Student: The target is chloroplastic FAD synthetase 1 (RIBF1) from Arabidopsis thaliana: AEGLSPVAGGIVALGKFDALHIGHRELAIQAARIGTPYLLSFVGLAEVLGWKPRAPIVAKCDRKRVLSSWASYCGNIAPVEFEIEFASVRHLNPQQFVEKLSRELRVCGVVAGENYRFGYRASGDASELVRLCKDFGISAYIINSVMDKNQVSVNTEEEDSKSKERGQVSSTRVRHALAAGDVRYVTELLGRPHRVISRTRTQDLTSKRGRISLQTSSLLNLPPGNGVYKACSLIVGDKHPISCKVIVDTSNLYIETEEERFHNSDESQEFQLLGIEFG

The starting nanobody, numbered sequentially like the target, is: ELQLVESGGGLVQAGGSLTVSCAASGFTFLMYAMGWSRQAPGKERELVAAISGGGSQWYADTVKGRFTISRDNAKNTLYLQMNSLKPEDTAMYYCAAKPSYWGFNISEKFDYWGQGTQVTVSG

The predicted pose of the binder on its target:
Amino acid sequence: AEGLSPVAGGIVALGKFDALHIGHRELAIQAARIGTPYLLSFVGLAEVLGWKPRAPIVAKCDRKRVLSSWASYCGNIAPVEFEIEFASVRHLNPQQFVEKLSRELRVCGVVAGENYRFGYRASGDASELVRLCKDFGISAYIINSVMDKNQVSVNTEEEDSKSKERGQVSSTRVRHALAAGDVRYVTELLGRPHRVISRTRTQDLTSKRGRISLQTSSLLNLPPGNGVYKACSLIVGDKHPISCKVIVDTSNLYIETEEERFHNSDESQEFQLLGIEFG
Amino acid sequence: ELQLVESGGGLVQAGGSLTVSCAASGFTFLMYAMGWSRQAPGKERELVAAISGGGSQWYADTVKGRFTISRDNAKNTLYLQMNSLKPEDTAMYYCAAKPSYWGFNISEKFDYWGQGTQVTVSG
């Protein structure tokens, strides 16, 4: 019998799903092997915890596209995000949280990473999650950390020196790789090219000598560090991607392409979402 | 202002034991996850153990079973008991801190560090 919860009977991946990187994807894949996959996301974390705002790694409007792309890994069922207000759970101890999963949300099972912590002041660990889930009649599956494939660079002039801290895939590692402009490594960590979304006035999409100029303040998510990126794609609406070069500096992002025009294709809209893929 | 001061380092024979400690001040200790990182000469800094504000522990595979992290919230002090020490454990050991929140990877990103205390394992 289905409860009123939209995740009732499902398998919920637990974590902080800010980057939707390959480690997050693995949790969704494992959930899908067991049942209907959901990602349980907390909203309102920064407000409750007093964190300074940071640009998101994935634009909110782009999250559904990313999750839909995981359907091929998840038995043709794209995982769905279910959002919980963090304020409503922040003081629950581990047992109270698992009770909420079982009795209120009525989930069938959970999937979590081995380093996952939950409950008030992060007092619960993966072992406690398994034990508590057993007590409340829901399945729990602990997934090993996903590691990147990068190796220590050899001392040759053919290879670039890289910043280290290679190993476990994480949102912190994604942010560091983006800041360094290492979009190839970002692609490895995310399992997809990094897409930056700009909310751009339709009038500003006019190419001027093959160059579109955008302010970084119009970006909805984190761009790579300052630099020149030669193998990019520009996505305008539902049109095919257009090859381009992108120059990122502190205040501006410049898109260079041989196509003269993306138009003003729909002047009834004051602005459009523009996608820029790096790599 | 947040301060982390390590002590207890020294020279010890292989197979021996040593406890290092970290005195913390300038923040609400209970609300922070604490950790120990180490750095050997010429190597990258490595997180070896962490403990959440609520007491949940984590250990790197290289030290699991040999090291024990603990905290005394009344004294705002973090400890690392190191047993069965190996020459590979020789490093500068740093106390680390970050806010302890829900739903995070305990081994990820510590931004506050102490000055370090040297542990040298001979033999």
């Amino acid at each position: 019998a289905e409860g009123l919860s939209p995740v009732a009977g499902g398998i919920v991946a637990l974590g902080k799903f800010d980057a939707l990187h390959i480690g997050h994807r693995e949790l969704a894949i494992q959930a899908a092997r067991i049942g209907t996959p959901y990602l349980l996301s907390f909203v309102g974390l920064a407000e409750v915890l007093g964190w300074k705002p940071r640009a998101p790694i994935v634009a909110k409007c782009d999250r559904k596209r990313v999750l839909s792309s995981w359907a091929s890994y998840c038995g043709n069922i794209a995982p769905v995000e279910f959002e919980i207000e963090f304020a409503s759970v922040r003081h629950l101890n581990p047992q109270q949280f698992v009770e909420k999963l079982s009795r209120e949300l009525r989930v069938c099972g959970v999937v979590a990473g081995e380093n996952y912590r939950f409950g008030y002041r992060a007092s619960g660990d993966a072992s406690e999650l398994v034990r508590l889930c057993k007590d409340f009649g829901i399945s729990a599956y602990i997934i090993n950390s996903v590691m990147d494939k990068n190796q220590v660079s050899v001392n040759t002039e053919e290879e670039d020196s890289k910043s280290k801290e290679r190993g476990q895939v994480s949102s912190t590692r994604v942010r560091h790789a983006l800041a360094a402009g290492d979009v190839r490594y970002v692609t490895e960590l995310l399992g997809r090219p990094h897409r930056v979304i700009s909310r751009t006035r339709t009038q500003d999409l006019t190419s001027k000598r093959g160059r579109i100029s955008l302010q970084t303040s119009s970006l909805l998510n984190l761009p790579p560090g300052n630099g020149v990126y030669k193998a990019c794609s520009l996505i305008v609406g539902d049109k095919h991607p257009i090859s381009c070069k992108v120059i990122v500096d502190t205040s501006n992002l410049y898109i260079e392409t041989e196509e003269e025009r993306f138009h003003n294709s729909d002047e009834s809209q004051e602005f459009q979402l523009l996608g820029i893929e790096f790599g | 202002e947040l301060q982390l001061v390590e002590s207890g380092g020294g020279l010890v024979q292989a197979g021996g034991s040593l406890t290092v400690s970290c005195a913390a001040s300038g923040f609400t200790f209970l609300m922070y996850a604490m950790g120990w990182s180490r750095q050997a000469p010429g190597k990258e800094r490595e997180l070896v153990a962490a403990i959440s504000g609520g007491g949940s522990q984590w250990y790197a595979d290289t030290v699991k079973g040999r090291f024990t992290i603990s905290r005394d919230n009344a004294k705002n002090t973090l400890y690392l008991q190191m047993n069965s020490l190996k020459p590979e454990d020789t490093a500068m050991y740093y106390c680390a801190a970050k806010p302890s929140y829900w739903g995070f990877n305990i081994s990820e990103k510590f931004d506050y560090w102490g000055q370090g205390t040297q542990v040298t394992v001979s033999g």

Tutor: Every structure here, and every verdict on whether binding rises, falls or holds, is computed rather than measured.

Student: The first round is W102T. In the binder's CDR3, W102 nestles among target residues F42, F86, V89, R90, L92, F97, F118 and G119. True or false: W102T strengthens binding.

Tutor: False; predicted binding gets far weaker, and no reliable binding pose emerges. Threonine is probably too small and polar to fill that largely hydrophobic pocket.

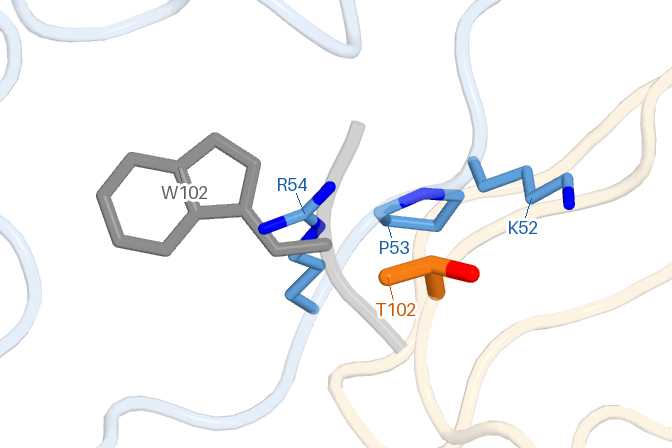
W102T near target K52, P53 and R54, with the old binder overlaid on the new pose, the old side chain gray, the new one orange and target residues blue. In every panel, a dashed line is a polar contact in that particular model; the text counts only contacts that most of the models share.

Student: In CDR2, S52 touches target A122 and hydrogen-bonds to its backbone, while G103 in CDR3 pairs backbones with target R117. True or false: S52V+G103D binds less tightly than the starting design.

Tutor: True, it is predicted to bind far less tightly, with no dependable placement. Valine removes a hydroxyl and aspartate may crowd the backbone pairing, but their effects cannot be separated.

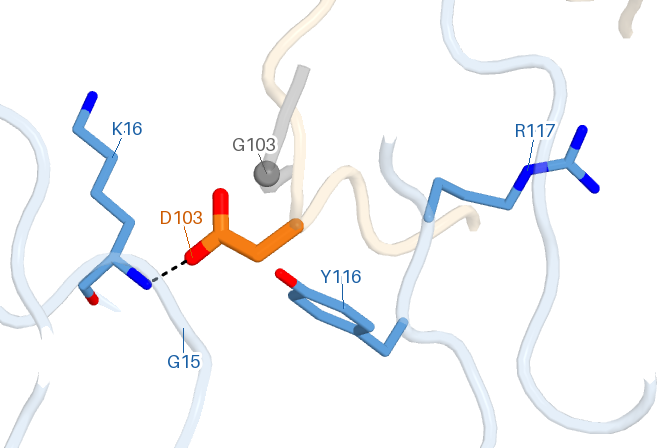
G103D with target G15, K16, Y116 and R117.

Student: L30 in CDR1 only grazes target R121, and S52 bonds to target A122. What would you expect L30D+S52T to do to binding strength?

Tutor: Probably strengthen it, so this becomes the current lead. D30 forms a salt bridge with R121, while T52 keeps the A122 bond and also meets target R117. Charge pairing and closer packing may together outweigh the hydrogen bonds lost by binder W58, S100 and E108.

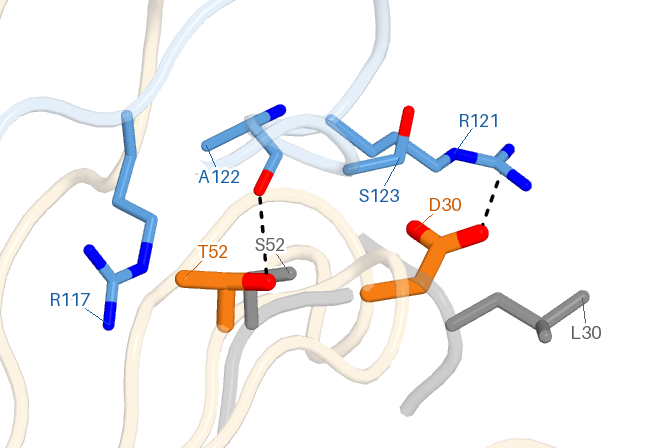
L30D+S52T with target R117, R121, A122 and S123.

Student: D30 now pairs with target R121, and T52 rests against target R117 and A122. How does D30L+T52Q affect recognition of the target?

Tutor: Predicted recognition suffers badly, leaving no trustworthy pose. The salt bridge is no longer possible, but the starting design manages with leucine, so I suspect glutamine is too long for position 52.

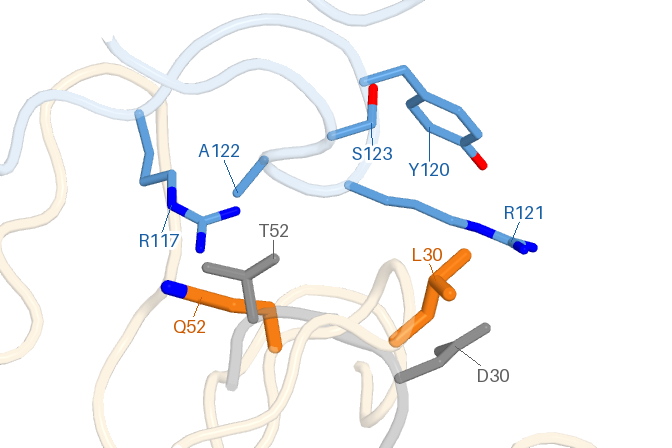
D30L+T52Q with target R117, Y120, R121, A122 and S123.

Student: G54 in CDR2 pairs backbones with target R121. N105 in CDR3 touches target N115 and hydrogen-bonds to target Q168. If we introduce G54T+N105Q, should the binder improve?

Tutor: No, expect a steep decline, with no convincing complex. Threonine may distort a turn that needs glycine, or glutamine may overreach its partner; either could be responsible.

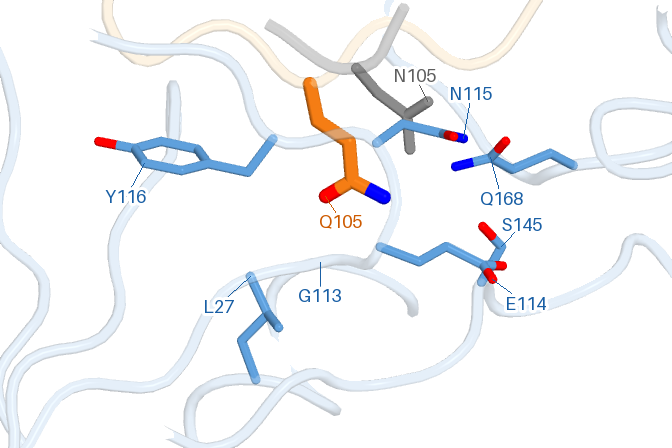
N105Q with target residues including N115, Y116, S145 and Q168.

Student: G53 in CDR2 just brushes target R121, and N105 contacts target N115 and Q168. True or false: G53S+N105D strengthens binding.

Tutor: True, predicted binding improves, and both mutations join the current lead. S53 hydrogen-bonds to R121's backbone, D105 keeps the Q168 bond, and binder W58 regains a bond to N115. The small hydroxyl plausibly helps anchor CDR2, though neither mutation is tested alone.

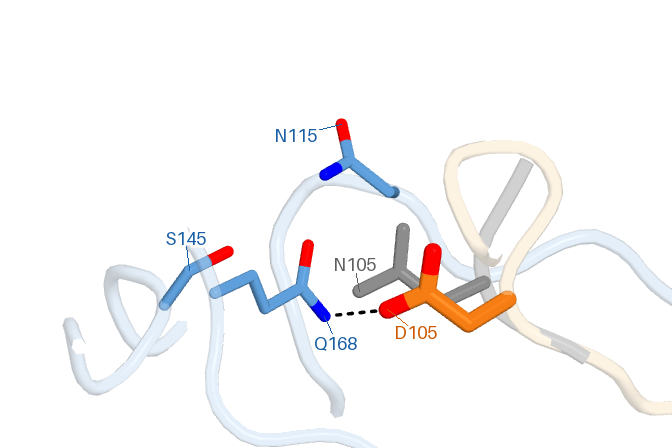
N105D with target N115, S145 and Q168.

Student: G103 shares a backbone hydrogen bond with target R117, and D105 bonds to target Q168. True or false: G103R+D105N binds less tightly than the current lead.

Tutor: True, far less tightly in the prediction, and its position is unresolved. Earlier leads accommodate N105, which casts suspicion on arginine. Variants with either charge at 103 fare badly, suggesting a lack of room, although each carries another mutation.

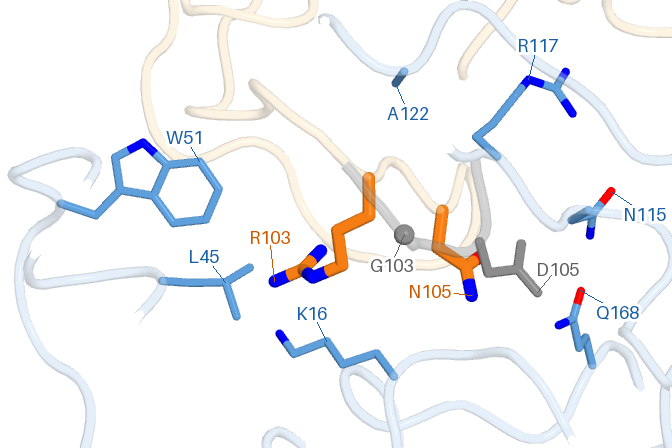
G103R+D105N with target residues including K16, N115, R117 and Q168.

Student: In the current lead, W102 lies against target F42, F86, V89, F97 and G119. What would you expect W102K to do to binding, if anything?

Tutor: Probably weaken it greatly; no credible pose remains. Lysine is longer than threonine, but it would bring a charge into the pocket. Both results suggest that tryptophan's broad aromatic surface is what fits.

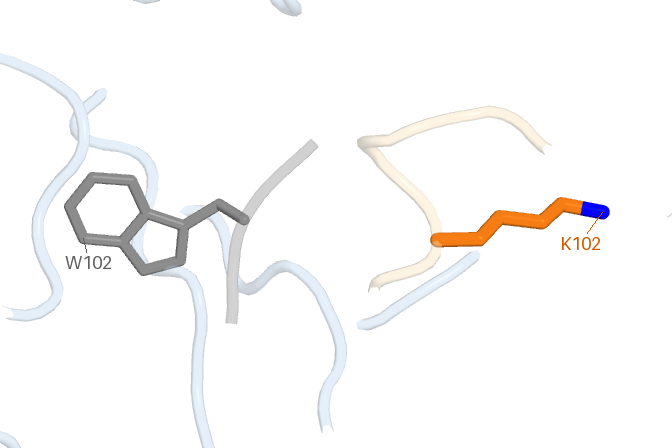
W102K, with the old binder overlaid on the new pose.

Student: G54 holds target R121 backbone to backbone. Help me understand the effect of G54Q on recognition.

Tutor: Modelled recognition suffers severely, and the binder cannot be placed reliably. This time position 54 is isolated. Glycine probably allows a loop shape or close approach that glutamine, and perhaps threonine earlier, cannot match.

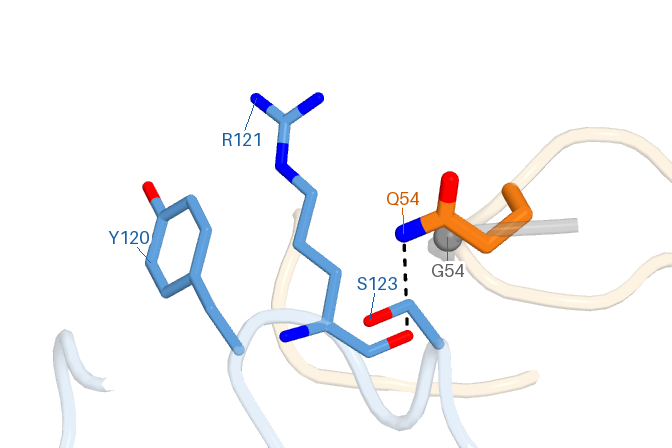
G54Q with target Y120, R121 and S123.

Student: S53 bonds to the backbone of target R121, and D105 to target Q168. If we introduce S53K+D105N, should we expect improvement?

Tutor: No, expect a large decline, without a well-defined pose. Lysine lacks serine's short hydroxyl and may be repelled by R121, though the reversal at 105 could contribute.

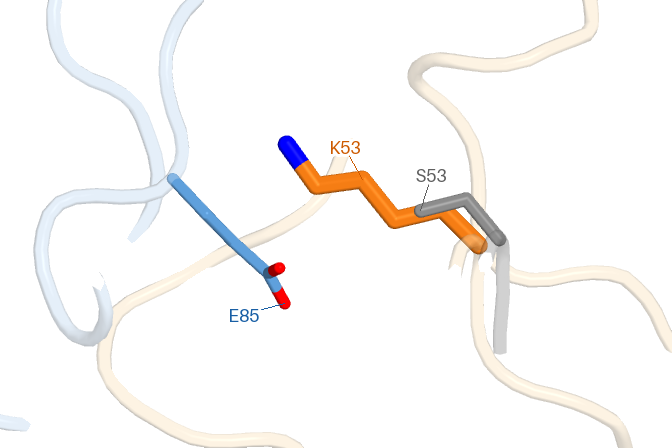
S53K near target E85, with the old binder overlaid on the new pose.

Student: D105 bonds to target Q168, whereas F110 in CDR3 has no consistent target contact. True or false: D105N+F110R strengthens binding.

Tutor: False; computed binding gets much weaker, with no clear arrangement of the partners. The contacts do not explain so large a drop. F110 may support the loop's own shape, but D105N cannot be excluded.

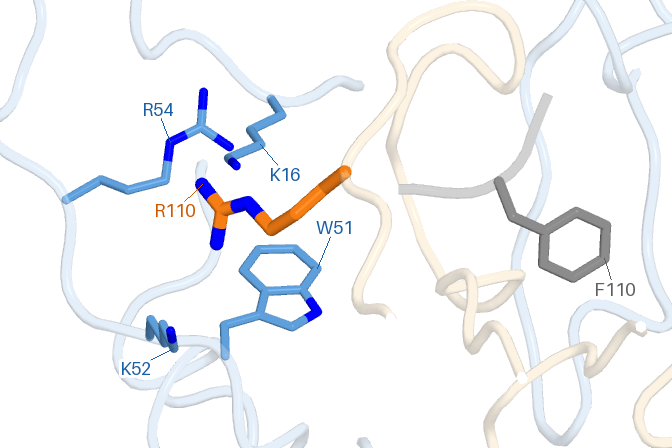
F110R near target K16, W51, K52 and R54, with the old binder overlaid on the new pose.

Student: M31 in CDR1 leans on target L49. True or false: M31H binds less tightly than the current lead.

Tutor: False; it is predicted to bind more tightly and becomes the current lead. H31 still touches L49, adds a hydrogen bond to that residue's backbone, and bonds through its own backbone to target W51. Binder Y32, Y101 and D105 gain packing against target W51, F86 and N115 respectively, while E108 loses a bond to target T172. Histidine probably suits this spot by combining packing with hydrogen bonding.

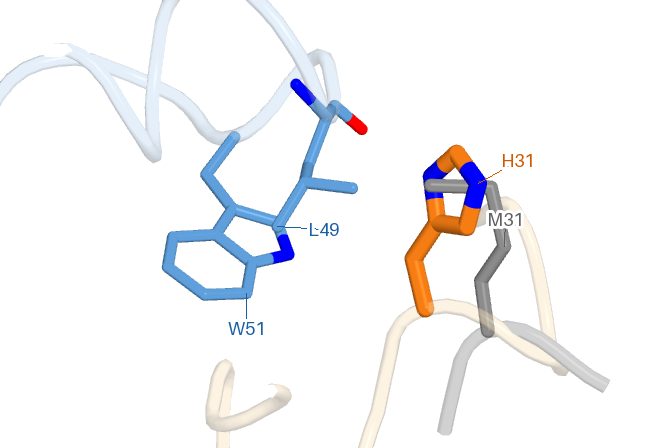
M31H with target L49 and W51.

Student: K109 in CDR3 forms a salt bridge with target E165, touches target T172 and R173, and bonds through its backbone to T172. What would you expect K109Y to do to binding strength?

Tutor: Probably nothing much, so the current lead keeps lysine. Y109 retains the T172 and R173 contacts and trades the salt bridge for packing against target R166. Elsewhere, binder R38 gains a bond to target S161, D105 loses its N115 packing, and binder E46 and E88 approach like charges on the target. These gains and losses may cancel.

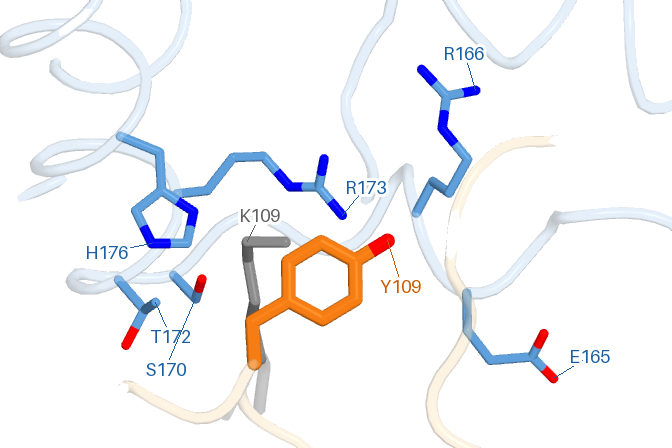
K109Y with target residues including E165, R166, T172 and R173.

Student: T52 touches target R117 and A122 and bonds to the backbones of R121 and A122. I106 in CDR3 pairs backbones with target N115 and lies against it and R117. How does T52W+I106H affect recognition?

Tutor: Predicted recognition suffers greatly, and the binder shifts. W52 touches only R117, while H106 meets target L27 and G113 and bonds through its backbone to N115 and Q168. Binder S53, Q57 and W58 lose hydrogen bonds, despite new framework contacts elsewhere. Tryptophan's bulk may pry CDR2 away, though histidine could share the blame.

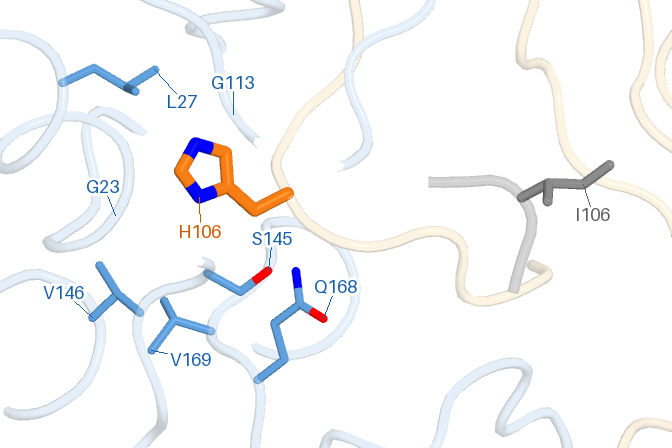
I106H near target L27, G113, S145 and Q168, with the old binder overlaid on the new pose.

Student: Which design comes out best overall?

Tutor: The one carrying L30D+M31H+S52T+G53S+N105D, predicted to be far better than the start, with a confidently modelled interface: ELQLVESGGGLVQAGGSLTVSCAASGFTFDHYAMGWSRQAPGKERELVAAITSGGSQWYADTVKGRFTISRDNAKNTLYLQMNSLKPEDTAMYYCAAKPSYWGFDISEKFDYWGQGTQVTVSG

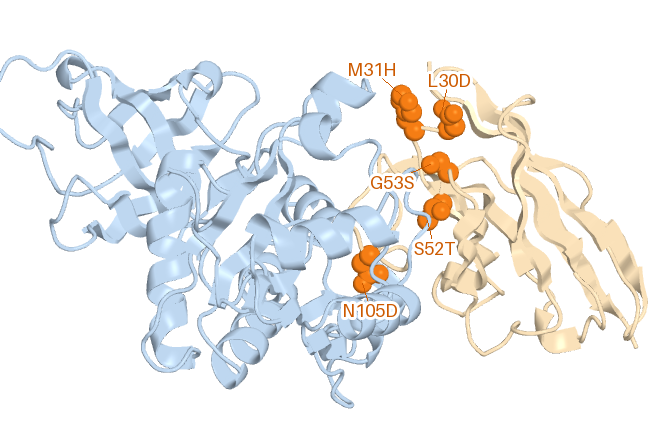
The final complex, with the target pale blue, the binder pale orange and side chains that differ from the start as orange spheres.

Student: What does this target want from a binder?

Tutor: The predictions favor tryptophan at 102, filling the pocket around target F42, F86, V89 and F97. Beside it, binder G103, F104 and I106 pair backbones with target R117 and N115, and aspartate at 105 reaches target Q168.

In CDR2 they favor small residues along target R121 and A122: threonine at 52, serine at 53 and glycine at 54. In CDR1 they favor an acid at 30 facing R121 and histidine at 31 beside target L49 and W51. Of the mutations kept, only M31H shows its benefit alone. Position 109 accepts lysine or tyrosine.

They argue against small polar or charged residues at 102 and against replacing G54. Less certainly, because those mutations come in pairs, they discourage bulk at 52, 53 or 103, histidine at 106 and arginine at 110.